# Designing a minibinder against Pedobacter Hcp

The starting design is an 86-residue minibinder that lays two helices against Hcp, the tube protein of a type VI secretion system from Pedobacter.

Target sequence: MALNAYLSLRGEKLGQIKGSVIQKGRENKIMVIAVSHQISSNPSIIGRSGGGTHHTPFIITKELDKSTPLLFSALASNEVLTEWILQFWAPQNMASSGSGTDMQRYTVKLTNARITNINFIMLNNKNPELVKFTEYEEISFSYEKIEWLWTTGGITAMDDWNVI

Starting binder sequence: GSKSEKRYKLFEAMFKLFKEAAEEFKEDNPPDYIEFLARLKTAAERFLENFEDDDGDDENKRYFKKLFEAFLEDLEEEEKKEKKSS

A model of the two together, with the target as the first chain:
Amino acid sequence: MALNAYLSLRGEKLGQIKGSVIQKGRENKIMVIAVSHQISSNPSIIGRSGGGTHHTPFIITKELDKSTPLLFSALASNEVLTEWILQFWAPQNMASSGSGTDMQRYTVKLTNARITNINFIMLNNKNPELVKFTEYEEISFSYEKIEWLWTTGGITAMDDWNVI
Amino acid sequence: GSKSEKRYKLFEAMFKLFKEAAEEFKEDNPPDYIEFLARLKTAAERFLENFEDDDGDDENKRYFKKLFEAFLEDLEEEEKKEKKSS
Repeated sequence: MALNAYLSLRGEKLGQIKGSVIQKGRENKIMVIAVSHQISSNPSIIGRSGGGTHHTPFIITKELDKSTPLLFSALASNEVLTEWILQFWAPQNMASSGSGTDMQRYTVKLTNARITNINFIMLNNKNPELVKFTEYEEISFSYEKIEWLWTTGGITAMDDWNVI
Repeated sequence: GSKSEKRYKLFEAMFKLFKEAAEEFKEDNPPDYIEFLARLKTAAERFLENFEDDDGDDENKRYFKKLFEAFLEDLEEEEKKEKKSS
């Protein structure tokens, strides 16, 4: 199933790094197809302020779009990303009774993110109908802090973790 | 298509994206446009460095390197001319 995720980026020097999303309310965001992120912890190190948790880079997968040249600029200059906000939207499953159940919203925010790698993936496009999905890029981000925000039924929960 | 043809199409698509980025940034009338163009030249070089020469695509890399450079240098020169003559 496709992931409904949209990324907002701003660079310290580049300003807004616009993607190609045209959907109203999400204009110029970057459409994210896949996300890969792991946080591992040893129970003996759980809850430590000041580190010990192992964070892998935050990795997104997206199609090439108008953000790509600016992402390469940010990679080449090791530019700090002053805004990094990834929002996940699930289609609302309406209860059969018709009562409004709020969509689950999940937001990830990285503080002082930097691009550490961009990897191109070229698919074998023997099927012409799949041509517009033939080129992907994986963007890897380091960060100093990661925050998660989860909203269900109008109740907001959040968590955070600092990376040393 | 061959591997070289697929790589040519990728470089062509990227060149169009770089042109679009330069044009869009110019529309915001930024005071640092020349610096932005210099950073785009570096970004184009970084992009092309992702592709190894031994894949038989040296000619495509050299061709597009020249295209990126010519385009961005023309924009830089045009911007300098506008600032000097105004």

On the binder's first helix, Leu10 touches target Met122, and Met14 reaches target Leu64, Thr68 and Phe72. Binder Leu17, Phe18 and Ala21 gather around target Pro69, while Glu24 forms a salt bridge with target Lys66.

On the second helix, Phe36 meets target Leu14 and Leu70, and Leu40 meets target Pro69. Binder Ala43, Arg46 and Phe47 surround target Phe72, and Phe47 joins the loop residue Phe51 against target Phe120. All structures and outcomes here are computed predictions, without experimental support.

Step 1. Bearing Met14Ala, the binder is predicted to bind the target more strongly. The long methionine on the first helix gives way to a methyl group that only grazes target Leu64, and binder Leu17 gains a contact with that same leucine. Removing bulk may let the helix settle more comfortably. The change is carried forward.

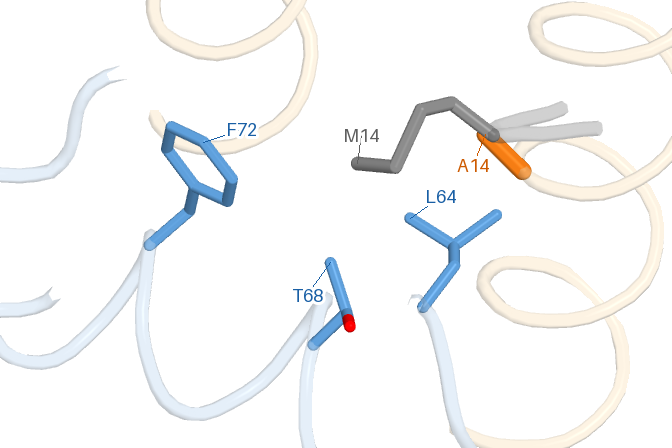
Met14Ala, with the old side chain gray, the new one orange, and target Leu64, Thr68 and Phe72 blue. Only one of the repeated predictions is pictured each time, with dashes for its possible hydrogen bonds; the discussion ignores those that don't recur across predictions.

Step 2. Here Lys6Trp + Asp54Tyr is examined, and predicted binding is greatly diminished. Neither Lys6 on the binder's first helix nor Asp54 in its loop holds a steady target contact beforehand. With both charges replaced by aromatic rings, the binder cannot be placed reliably, and the pair is dropped.

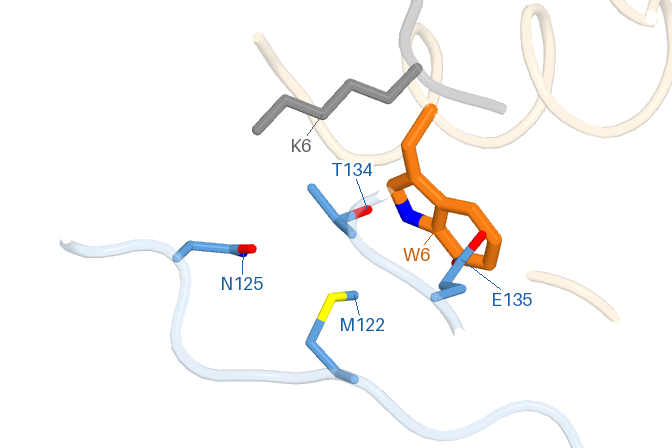
Lys6Trp, overlaid on the earlier design's pose, with target Met122, Asn125, Thr134 and Glu135.

Step 3. Under Leu17Tyr, predicted affinity goes down sharply. Binder Leu17 fits against target Leu64, Asp65 and Pro69, whereas the tyrosine variant has no dependable binding position. The larger ring may be hard to accommodate in this design, which keeps its leucine.

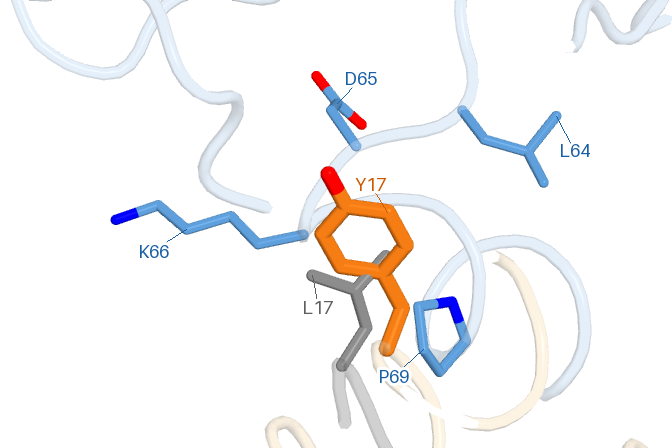
Leu17Tyr with target Leu64, Asp65, Lys66 and Pro69.

Step 4. Judged against the best design so far, Lys6Trp + Arg39Tyr confers much weaker predicted binding. Arg39, on the binder's second helix, lies near target Lys13, so replacing it could ease repulsion between positive charges. Yet no convincing complex emerges, and neither change is kept.

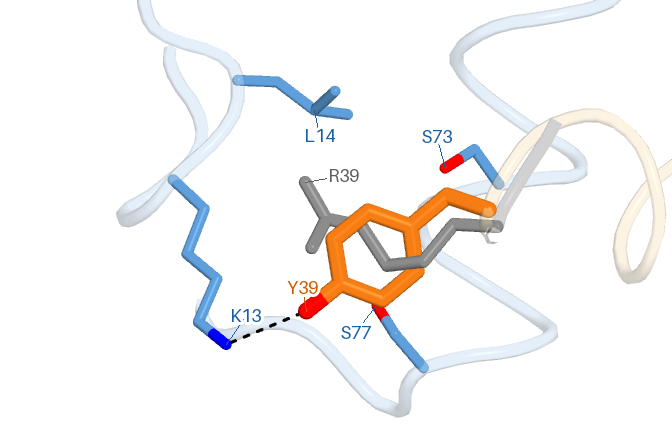
Arg39Tyr with target Lys13, Leu14, Ser73 and Ser77.

Step 5. Bearing Lys6Trp alone, the binder is expected to bind far less strongly. The tryptophan finds target Met122, but binder Phe36 loses target Leu14, and binder Asn50 loses its contact with target Phe120. The new contact may come at the cost of shifting the second helix, so the lysine stays.

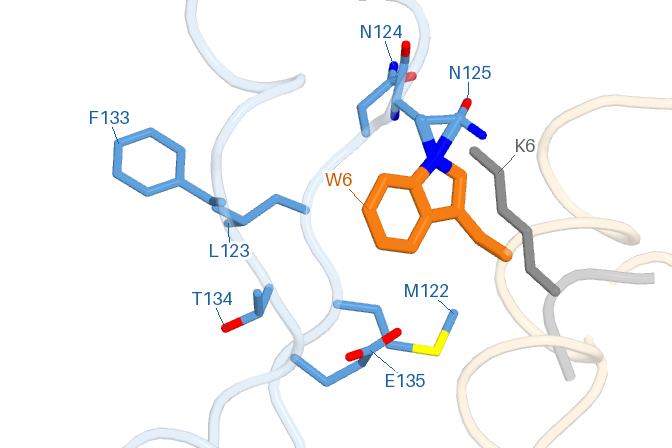
Lys6Trp with target Met122, Asn125, Phe133 and Glu135.

Step 6. Here the change is Arg39Tyr + Asp54Tyr, and it greatly diminishes computed binding. Two charged binder residues that do not pack against the target become bulky aromatics. The modelled complex is too uncertain to show what either ring does, and the pair is set aside.

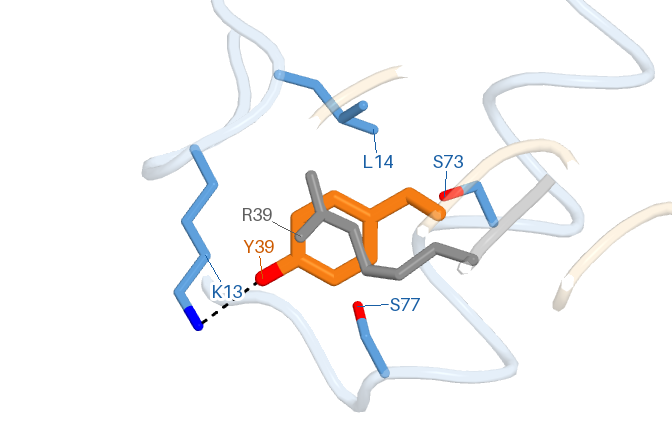
Arg39Tyr, one of the two changes, with target Lys13, Leu14, Ser73 and Ser77.

Step 7. Under Leu17Tyr + Phe36Asn, modelled affinity falls steeply. Binder Tyr17 keeps the leucine's partners and adds target Lys66, while binder Arg39 comes to rest against target Lys13. The small, polar Asn36, however, loses the phenylalanine's hold on target Leu14 and Leu70. That loss plausibly hurts, but Leu17Tyr also fares badly alone, so the blame cannot be assigned. Both are discarded.

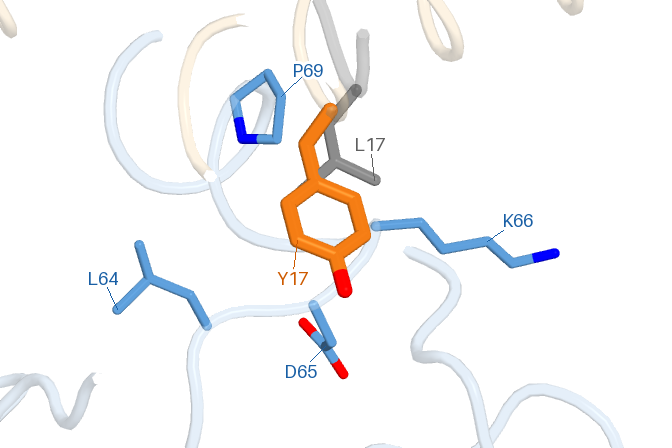
Leu17Tyr, one of the two changes, with target Leu64, Asp65, Lys66 and Pro69.

Step 8. Compared with the best design so far, Leu17Tyr + Phe47Trp gives much poorer predicted binding. Binder Phe47 lies against target Phe72 and Phe120, where a larger indole might crowd its neighbours. With no trustworthy structure for the variant, that remains a guess, and neither change is retained.

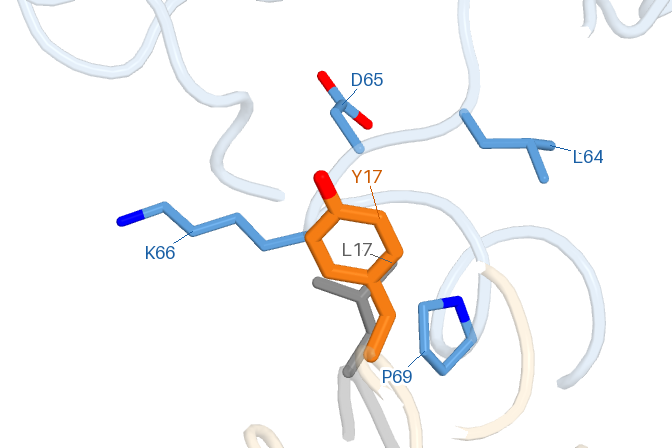
Leu17Tyr beside target Leu64, Asp65, Lys66 and Pro69.

Step 9. Bearing Glu5Lys + Phe47Trp, the binder is predicted to bind far more weakly. The enlarged ring now accompanies a charge reversal at a first-helix position with no steady target contact, and the binder's placement is again uncertain. This pair is dropped too. Suspicion falls on Phe47Trp, though it is never tested alone.

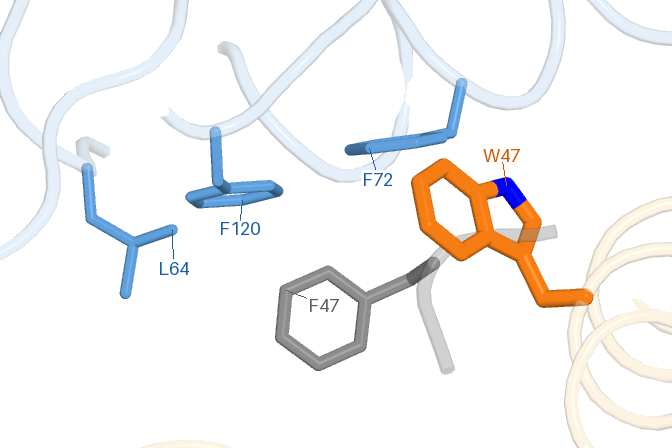
Phe47Trp, overlaid on the earlier design's pose, with target Leu64, Phe72 and Phe120.

Step 10. Here Arg39Tyr is examined by itself, and predicted binding is severely reduced. No reliable complex results, even though a positive charge near target Lys13 is gone. The contacts do not explain the loss, but removing an apparent repulsion evidently need not help. The arginine remains.

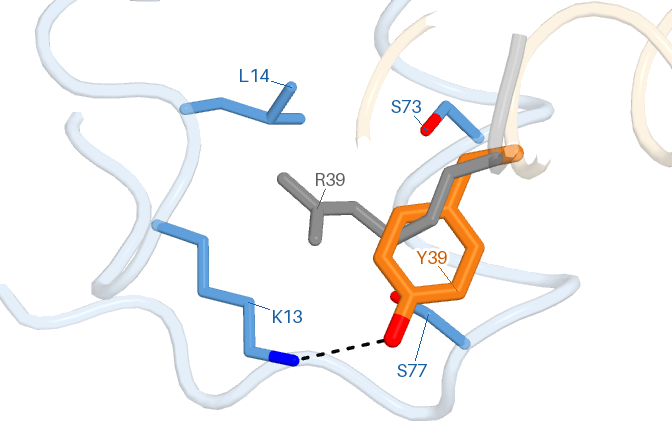
Arg39Tyr beside target Lys13, Leu14, Ser73 and Ser77.

Step 11. Under Ala43Leu + Phe51Pro, expected affinity drops a long way. Binder Ala43 sits against target Phe72 and Ser73, where leucine may not fit. Proline removes the ring that meets target Phe120 and also constrains the binder's loop. Either could explain why the variant finds no well-defined position, and both are left behind.

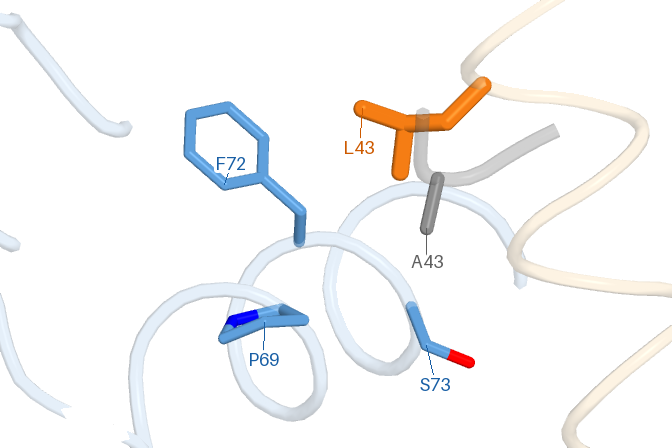
Ala43Leu with target Pro69, Phe72 and Ser73.

Step 12. Judged against the best design so far, Ala13Arg + Leu17Tyr confers improved predicted binding. On the binder's first helix, Ala13 only brushes target Leu64, whereas Arg13 reaches target Glu135 and forms a salt bridge. Binder Tyr17 lies across target Leu64, Asp65, Lys66 and Pro69. The arginine is the only difference from step 3, so its salt bridge may steady an arrangement in which the ring fits. Whether it would help without the tyrosine is unknown. Both changes are carried forward.

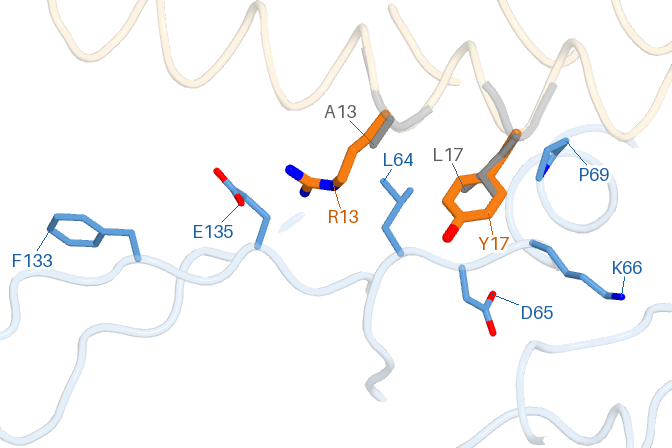
Ala13Arg + Leu17Tyr with target Leu64, Asp65, Lys66, Pro69, Phe133 and Glu135.

Step 13. Bearing Leu10Val, the binder is predicted to bind with about the same strength. Binder Leu10 by now rests on target Glu135, and the shorter valine also touches target Phe120 and Met122. Binder Asn50 gains hydrogen bonds to the backbone of target Ile118 and Phe120, and binder Phe51 meets target Met122. These extra contacts bring no clear benefit, so the leucine stays.

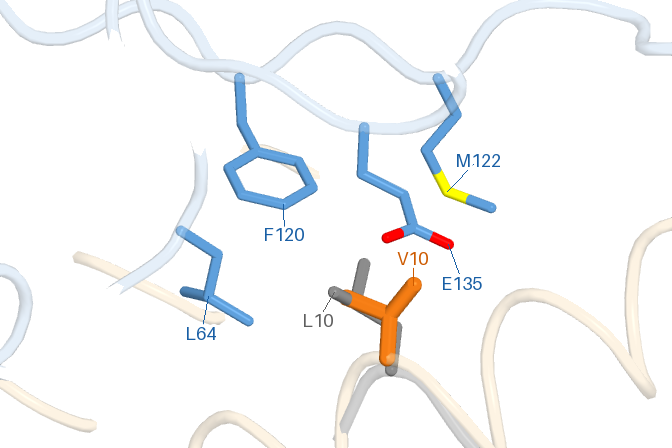
Leu10Val with target Leu64, Phe120, Met122 and Glu135.

Step 14. Here Tyr17Arg + Asn50Glu is examined, and modelled binding is greatly diminished. The binder trades its ring at target Pro69 for a positive charge, and its neutral amide at target Phe120 for a negative one. Charges may be poorly tolerated beside these nonpolar residues, but the complex is too uncertain to tell. Neither change is adopted.

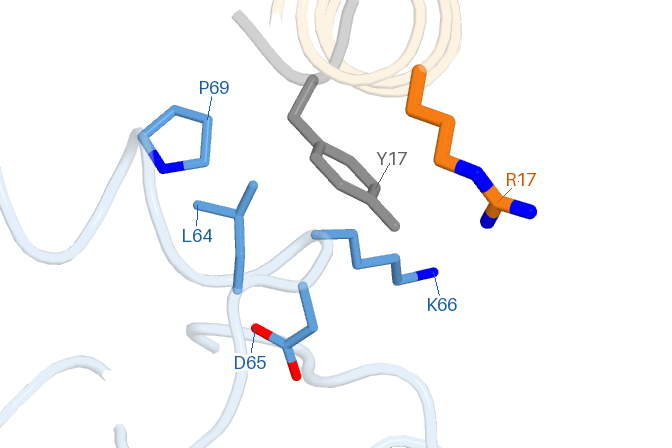
Tyr17Arg, overlaid on the earlier design's pose, with target Leu64, Asp65, Lys66 and Pro69.

Step 15. Under Asp54Tyr, predicted affinity goes down sharply, and the binder can no longer be placed with confidence. Its Asp54 has no steady target partner, so contacts offer no explanation. The aspartate, which is kept, may help shape the binder's own loop.

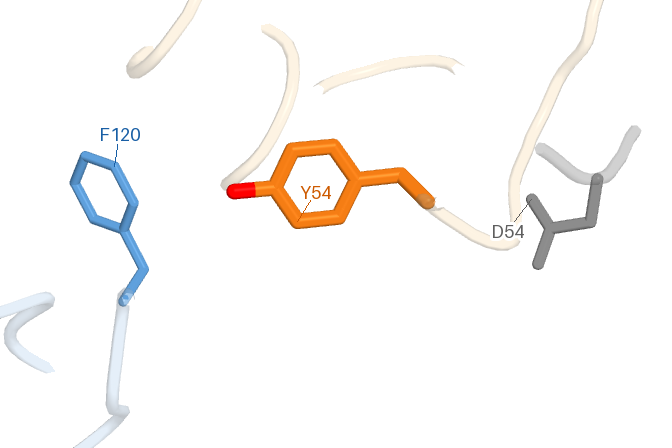
Asp54Tyr, overlaid on the earlier design's pose, with target Phe120.

Step 16. Set against the best design so far, Asp32Lys + Asp54Tyr confers far weaker computed binding. Both aspartates sit in binder loops without lasting target contacts, and the variant yields no credible complex. Asp54Tyr is damaging by itself, so this shows only that Asp32Lys does not rescue it. The pair is rejected.

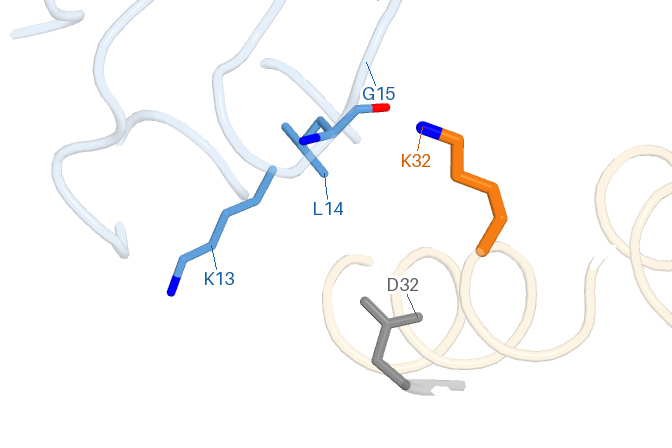
Asp32Lys, overlaid on the earlier design's pose, with target Lys13, Leu14 and Gly15.

The best design overall comes from step 12 and carries Ala13Arg + Met14Ala + Leu17Tyr. It has a confidently modelled interface and is predicted to bind far better than the starting design.

Final binder sequence: GSKSEKRYKLFERAFKYFKEAAEEFKEDNPPDYIEFLARLKTAAERFLENFEDDDGDDENKRYFKKLFEAFLEDLEEEEKKEKKSS

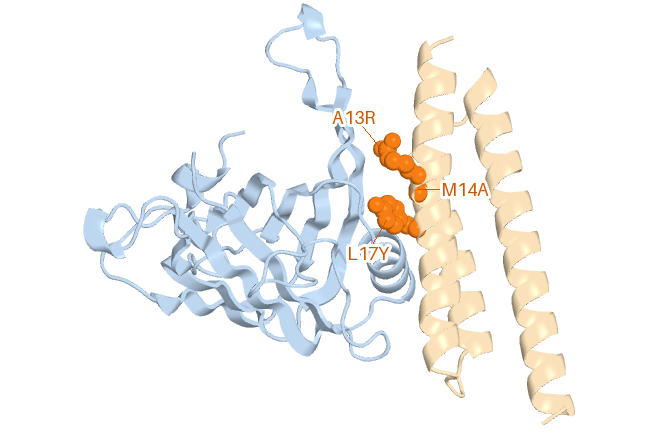
The final complex, with the target pale blue, the binder pale orange, and side chains that differ from the start as orange spheres.

For this target, the predictions favor a largely nonpolar binding face supported by a salt bridge. On the binder's first helix, that means a small residue at 14 beside target Leu64, and arginine at 13 reaching target Glu135, paired with tyrosine at 17 over target Leu64 to Lys66 and Pro69. The best design also retains Phe18 and Ala21 on target Pro69, and Phe36 on target Leu14 and Leu70. Its Ala43, Arg46 and Phe47 surround target Phe72, and its Phe47, Asn50 and Phe51 cover target Phe120.

The predictions argue against tryptophan at binder position 6, tyrosine at 39 or 54, and tyrosine at 17 without Arg13. More tentatively, because these changes come only in pairs, they discourage extra bulk at 43 or 47, losing the rings at 36 or 51, and charges at 17 or 50.